# Nanobody substitutions against an XRE family transcriptional regulator

Target, an XRE family transcriptional regulator from Eubacteriales (possibly one domain of it): MTEEEKRFHEKVAGRLFEMRDAAGMTQEKLAEKAGVQSNSIHRYEVADRKIGLYTAVKVADALNTTVERLIPEEYIHKTEKTDIEREAEDVFHQLSPEEQKMLLRQMKGLLAVPA

Starting nanobody, numbered sequentially like the target: QVQLQESGGGLVQAGGSLRLSCAASGSSGIMLRAGWYRQAPGKLRELVAAIGKRGDTFYADSVKGRFTISRDNAKNTVYLQMNSLKAEDTAVYYCNAFVKEGGDYYSYWGQGTQVTVSS

Predicted structure:
């Protein structure tokens, strides 16, 4: 295993740990929910075992999140978005759920879509 | 950068005890998980015990009931209390820490400390 691949799995391990910890879920509970052996979550979280794509999907589902959240940002595909599109996303994510709903209504109004 | 300094290794009689310490210095990050690994001559490095930031622990079956891992967050130090030591516990013991720094994750390793259990 290359040094780059080792670093990749170490970063995945850290992200997995934090998301599980934030969910208040034990390693055993996550393993049960993801349909993996109980010791497997532990080995992924200390980068002792590589997590395969299928298993990563099941683990992400068990955490109510996406596989993308497990991947270090430097490996995430960058979409070709304009600067205003990026800024709009950043602002939107900082709003409360109610503010998000109100903003979306205003945006739909600008489309001149019949009510 | 985090530096890990192990201490507490040495020579001990079978049935005896040792306490290993791993002090982390130079860290501005959050230690998410720390652990102890060991490597005997001619064998692969194996995980012995680990502890998360909430105090959750893991132990290899071969040491369960004999070893206790703990951490002191104020001192950024991880301890391994090793009781009822056996010849098979002879190995170089390495400290490992996963640290979150600046929004990213890093794994740090100590240089190792020798534990030798004599019959």
């Amino acid at each position: 295993m290359t040094e780059e691949e080792k670093r990749f799995h170490e970063k995945v391990a850290g992200r997995l740990f934090e998301m599980r910890d934030a969910a208040g879920m034990t390693q055993e509970k996550l393993a049960e929910k993801a349909g993996v052996q109980s010791n497997s979550i532990h080995r992924y979280e200390v980068a002792d075992r590589k997590i395969g794509l299928y298993t990563a999907v099941k683990v992400a589902d068990a955490l109510n999140t996406t596989v993308e959240r497990l991947i270090p940002e430097e490996y995430i595909h960058k979409t070709e978005k304009t600067d205003i599109e990026r800024e709009a996303e950043d602002v939107f994510h900082q709003l409360s759920p109610e503010e998000q709903k109100m903003l979306l209504r205003q945006m739909k109004g600008l489309l001149a879509v019949p009510a | 950068q985090v530096q890990l300094q192990e201490s507490g290794g040495g020579l001990v009689q079978a049935g005896g005890s040792l306490r290993l310490s791993c002090a982390a210095s130079g860290s501005s990050g959050i230690m998410l998980r720390a652990g102890w690994y060991r490597q005997a001559p001619g064998k692969l490095r194996e995980l012995v015990a680990a502890i998360g930031k909430r105090g959750d622990t893991f132990y290899a079956d071969s040491v369960k009931g004999r070893f206790t891992i703990s951490r002191d967050n104020a001192k950024n130090t991880v301890y391994l209390q090793m009781n009822s030591l056996k010849a098979e516990d002879t190995a170089v013991y390495y400290c490992n820490a996963f640290v979150k720094e600046g929004g990213d994750y890093y794994s740090y390793w100590g240089q190792g400390t020798q534990v030798t259990v004599s019959s």

All structures and binding outcomes here were computed, not measured.

## CDR2 and CDR3 contacts

The first candidate carried D56Y in CDR2, where Asp56 only grazed the target's Arg20. Per the modelling, it appeared to compromise binding, and the starting design remained the incumbent. No reliable pose emerged. A bulky ring may have fitted poorly where a small acid had sat near an arginine.

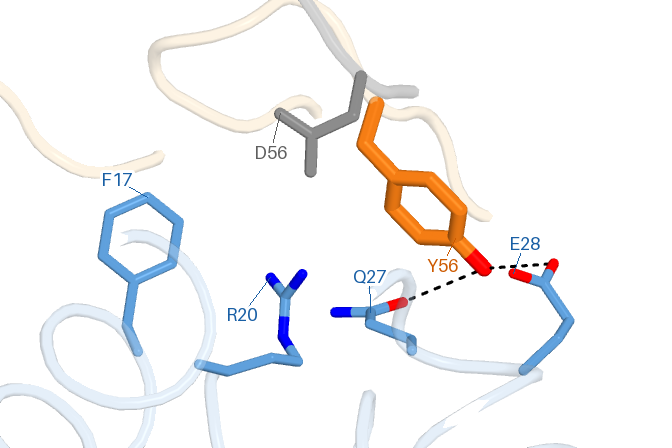
D56Y near the target's Phe17, Arg20, Gln27 and Glu28, with the old side chain gray, the new one orange and target residues blue. These views use one predicted model apiece and draw its polar contacts as dashes; the text counts only contacts that most of the models share.

The next change was Y105E in CDR3. Tyr105 lay against the target's Gly14 and Glu18, hydrogen-bonded to Glu18, and made a backbone hydrogen bond to Arg7. The predicted outcome was a decline in binding, with no dependable placement of the nanobody. Glutamate probably gave up the ring's packing while bringing a negative charge toward Glu18.

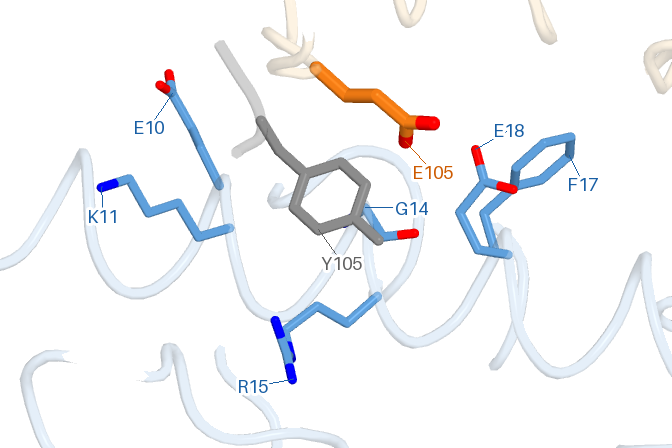
Y105E with the target's Glu10, Lys11, Gly14 and Glu18.

In K53Y/F58L, both in CDR2, Lys53 had only brushed the target's Phe17 and Phe58 had no persistent contact. The predicted binding verdict was favorable, and this candidate became the incumbent. Leu58 packed against the target's Asn39 and His42, while Tyr53 found no stable partner. The binder's Arg33 also reached Val46, and its Tyr37 hydrogen-bonded to Asp48. Leucine may have fitted better than the rigid ring, but neither substitution was tested alone.

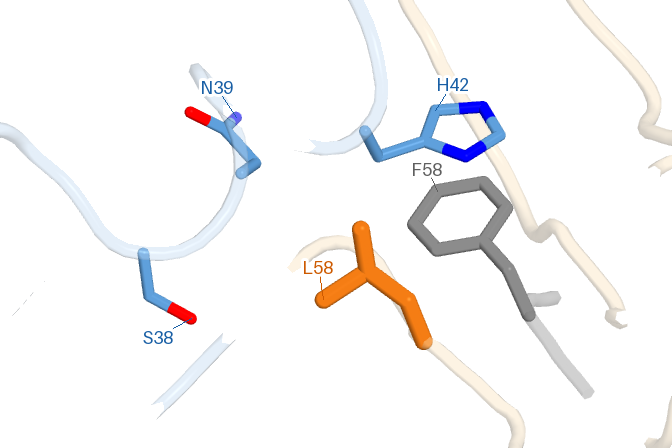
F58L with the target's Ser38, Asn39 and His42.

F98L/V99F came next, in CDR3. Phe98 rested on the target's Glu10, Ala13, Gly14, Glu45 and Val46, whereas Val99 made no lasting contact. The predicted call was enhanced binding, and the pair was carried forward. Leu98 kept Ala13 and Val46, and Phe99 did not engage the target. The binder's Arg33 gained packing and a salt bridge with Glu45, and its Leu47 reached Asn39, though Leu58 left His42. A smaller residue at 98 may have let its neighbors settle closer, although an indirect effect of Phe99 was also possible.

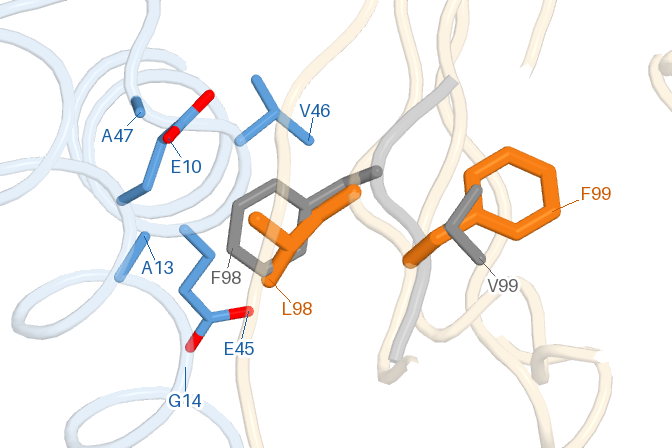
F98L/V99F with the target's Glu10, Ala13, Gly14, Glu45 and Val46.

## CDR1 and the surrounding contacts

R33S/L98V altered CDR1 and CDR3 together. Arg33 packed on the target's Phe17, Gln27 and Glu45, hydrogen-bonded to Gln27 and His42, and formed a salt bridge with Glu45, but sat near the like-charged Arg20. Leu98 touched Ala13 and Val46. In the prediction, the pair appeared to compromise binding severely, and no credible pose was found. Shortening both side chains may have left the interface underfilled, though their shares could not be separated.

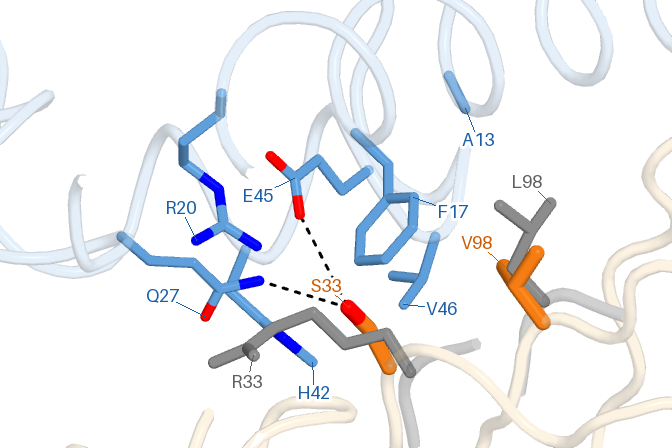
R33S/L98V with the target's Ala13, Phe17, Arg20, Gln27, His42, Glu45 and Val46.

A conservative change followed, D104E, at a CDR3 aspartate that formed a salt bridge with the target's Arg7. The computed outcome was a decline in binding, so the incumbent stayed. Glu104 kept the bridge, the binder's Tyr53 gained packing on Phe17, and its Ser107 made a backbone hydrogen bond to Lys6. These contacts did not explain the loss.

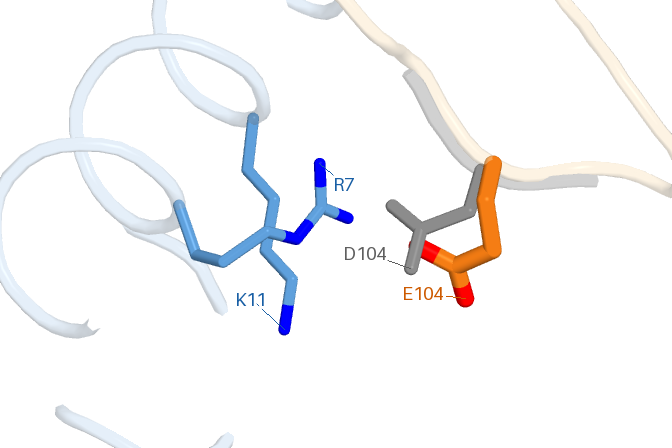
D104E with the target's Arg7 and Lys11.

G35S added a side chain in CDR1, where Gly35 made only glancing contact with the target's His42. The predicted verdict was strongly unfavorable, even though Ser35 hydrogen-bonded to His42. The histidine may have needed the room that glycine left, in which case the new bond did not repay the crowding.

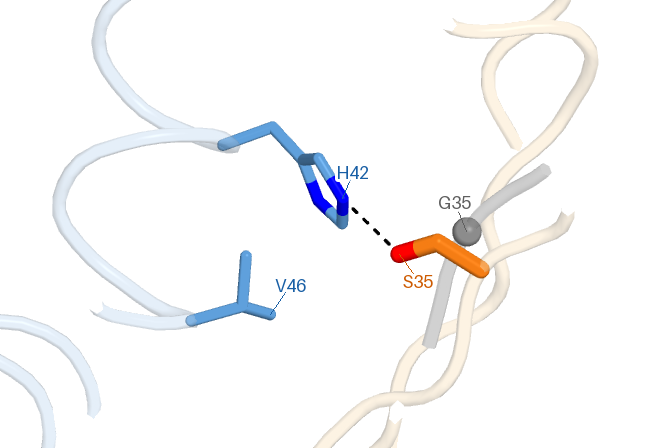
G35S with the target's His42 and Val46.

L58M/D104E was examined next. In the incumbent's model, Leu58 now lay against the target's Ser38, and Asp104 paired with Arg7. The predicted call was reduced binding. Met58 packed on Asn39 and His42, and Glu104 bridged to both Arg7 and Lys11. The binder's Tyr37 traded its hydrogen bond to Asp48 for one to His42, and its Arg33 lost packing on Glu45. Since D104E had also fared worse alone, methionine failed to rescue it but was not necessarily harmful.

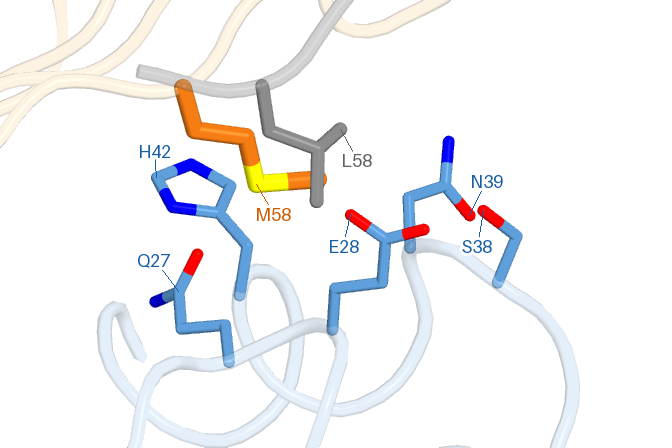
L58M with the target's Ser38, Asn39 and His42.

L32E replaced a CDR1 leucine that leaned on the target's Phe17. According to the calculation, it appeared to weaken binding greatly, and the complex had no trustworthy pose. The likely cause was that a carboxylate, which prefers water, had replaced a hydrocarbon against an aromatic ring.

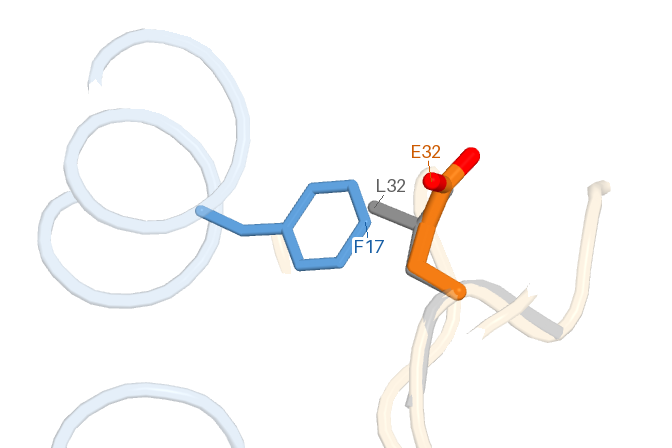
L32E beside the target's Phe17, with the variant overlaid on the earlier design's pose.

Another CDR1 change was R33P. Arg33 still touched the target's Phe17, Gln27, His42 and Glu45, with Arg20 close by. The predicted outcome was a large improvement in binding, and this candidate became the incumbent. Pro33 kept only the packing on Phe17 and Glu45. The binder's Tyr53, Asp56 and Asp104 gained packing on Phe17, Thr26 and Lys11, respectively, while Arg54 lost it on Asp21, Leu98 on Val46 and Tyr105 on Lys11.

Proline removed the likely repulsion from Arg20 and may have stiffened the loop while still offering a nonpolar surface. Serine had also removed the charge, but it lacked the ring and had been tried only alongside L98V.

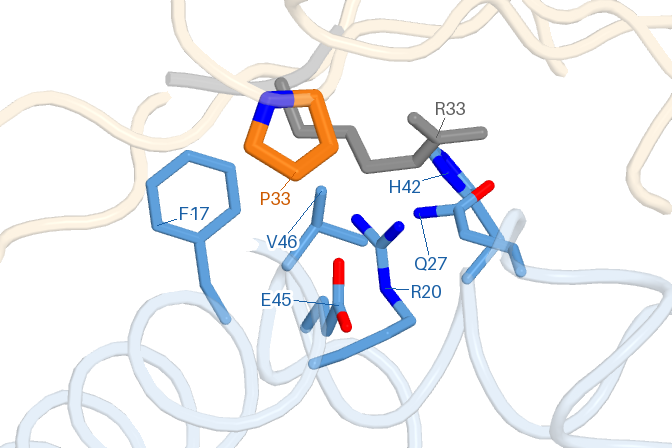
R33P with the target's Phe17, Arg20, Gln27, His42 and Glu45.

## Along CDR3 and the Asp21 edge

N96S shortened a CDR3 residue that packed against the target's Val46. The predicted binding verdict was neutral, and the incumbent kept Asn96. Ser96 scarcely reached Val46, but the binder's Ser107 picked up that packing and exchanged its packing on Glu10 for a hydrogen bond. That rearrangement may have offset the loss.

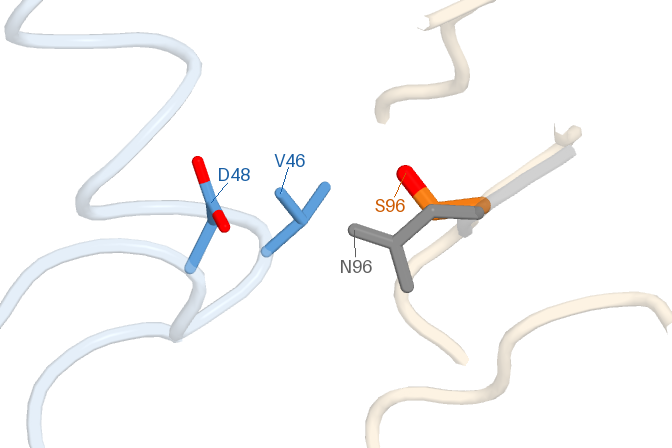
N96S with the target's Val46 and Asp48.

Next came L98V/Y106F, where Leu98 rested on the target's Ala13 and Tyr106 on Arg7. The predicted call was sharply reduced binding. Val98 touched Val46 instead of Ala13, and Phe106 stayed on Arg7. The binder's Pro33 shifted from Phe17 to Val46, and Tyr53 gained packing and a hydrogen bond with Asp21. Its Asp56 and Asp104 lost their packing on Thr26 and Lys11. Both candidates containing Val98 had now fared far worse, suggesting that valine was too short, but the lost hydroxyl at 106 could also have mattered.

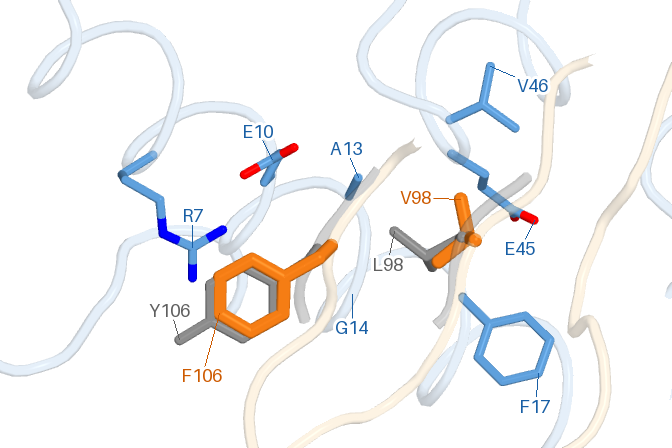
L98V/Y106F with the target's Arg7, Ala13, Phe17 and Val46.

R54N altered the CDR2 arginine that formed a salt bridge with the target's Asp21. Per the prediction, it appeared to compromise binding. Asn54 still hydrogen-bonded to Asp21, but a neutral amide was presumably a weaker partner for the carboxylate than a positive charge.

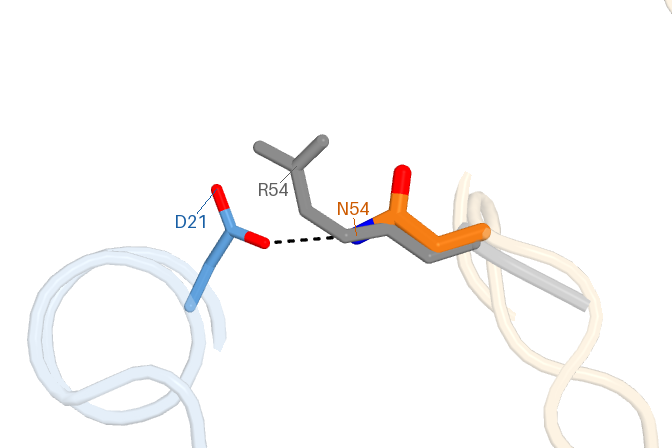
R54N with the target's Asp21.

A double change was then made in CDR3, L98K/K100H. Leu98 contacted the target's Ala13, and Lys100 formed a salt bridge with Glu18. The modelled outcome was a steep decline in binding, without a convincing pose. Lysine would have put a charge against a nonpolar spot, while the shorter, mostly neutral histidine was unlikely to sustain the bridge. Either or both could have been responsible.

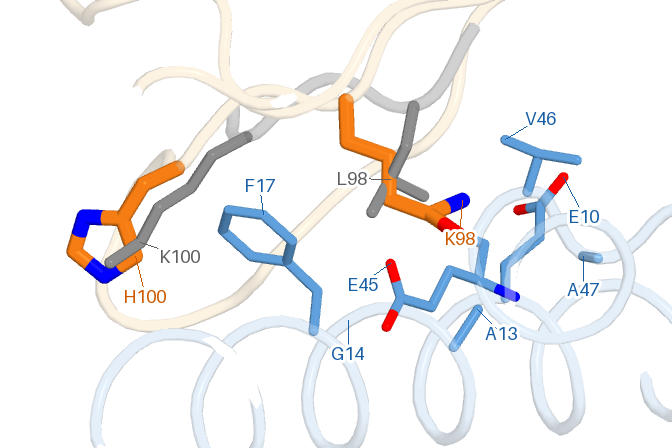
L98K/K100H with the target's Ala13, Gly14, Glu45 and Val46.

In A97L/Y105S, Ala97 had only skimmed the target's Val46, while Tyr105 covered Gly14 and Glu18 and hydrogen-bonded to Glu18 and, through the backbone, Arg7. The predicted verdict was unfavorable. Leu97 still hardly touched Val46, although the binder's Leu98 gained Glu45. Ser105 retained the Arg7 bond and added one to the backbone of Glu10, but lost Gly14 and Glu18. Together with Y105E, this suggested that the tyrosine side chain mattered, though a cost from Leu97 was not excluded.

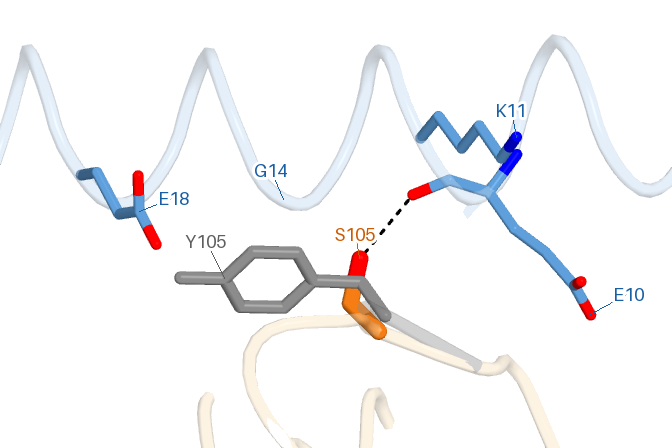
Y105S with the target's Glu10, Lys11, Gly14 and Glu18.

E101I changed a CDR3 glutamate that had no consistent contact with the target. The predicted call was enhanced binding, and the candidate became the incumbent. Ile101 also stayed clear of the target, but the binder's Leu98 gained packing on Glu45 and Val46, while Asp104 lost its packing on Lys11. The effect was probably indirect, perhaps through loop shape or the removal of a negative charge from a loop facing acidic residues.

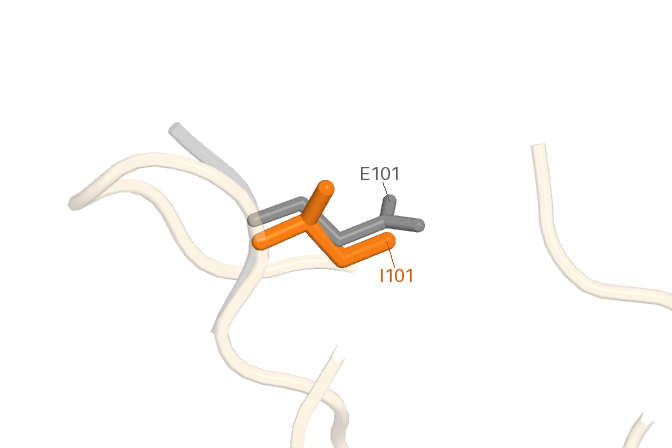
E101I, with no target residue near enough to be drawn.

## The assembled interface

The best design overall combined R33P, K53Y, F58L, F98L, V99F and E101I. It was predicted to bind far better than the starting nanobody, and its interface was modelled with confidence.

Its sequence: QVQLQESGGGLVQAGGSLRLSCAASGSSGIMLPAGWYRQAPGKLRELVAAIGYRGDTLYADSVKGRFTISRDNAKNTVYLQMNSLKAEDTAVYYCNALFKIGGDYYSYWGQGTQVTVSS

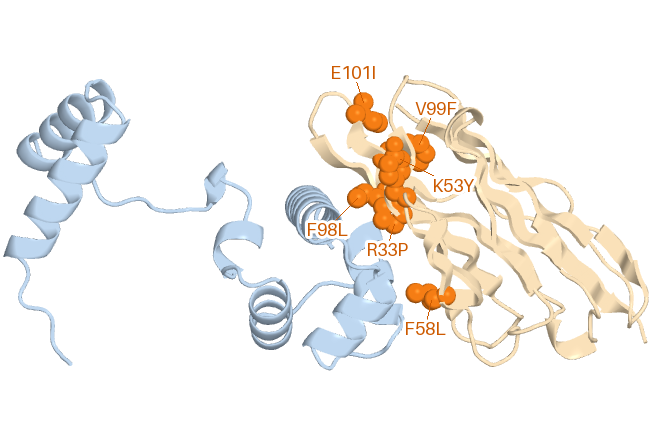
The whole complex, with the target pale blue, the binder pale orange and side chains that differ from the start as orange spheres.

## What the target wants from a binder

The predictions favored nonpolar cover for the target's Phe17, supplied by the binder's Leu32, Pro33 and Tyr53. Proline at 33 gave the largest single step, despite giving up a salt bridge and hydrogen bonds. The best design used leucine at 98 against the target's Ala13, Glu45 and Val46, and leucine at 58 against Asn39, although both arrived with partner substitutions. Around the target's His42, it kept Gly35 beside the packing residues Leu47 and Ala50.

Along the target's helix from Arg7 to Asp21, the models favored Tyr105 over Gly14 and Glu18, together with complementary charges: the binder's Asp104 with Arg7, Lys100 with Glu18, and Arg54 with Asp21. Aspartate was also preferred to tyrosine at binder position 56, which ended up beside the target's Thr26 and Gln27, and isoleucine to glutamate at the noncontacting position 101.

The predictions argued against an acid at binder position 32 or 105, serine at 35, a longer acid at 104 and a neutral amide at 54. Valine or lysine at 98 also looked risky, on evidence from paired substitutions only. An added hydrogen bond or salt bridge was not by itself a sign of better predicted binding.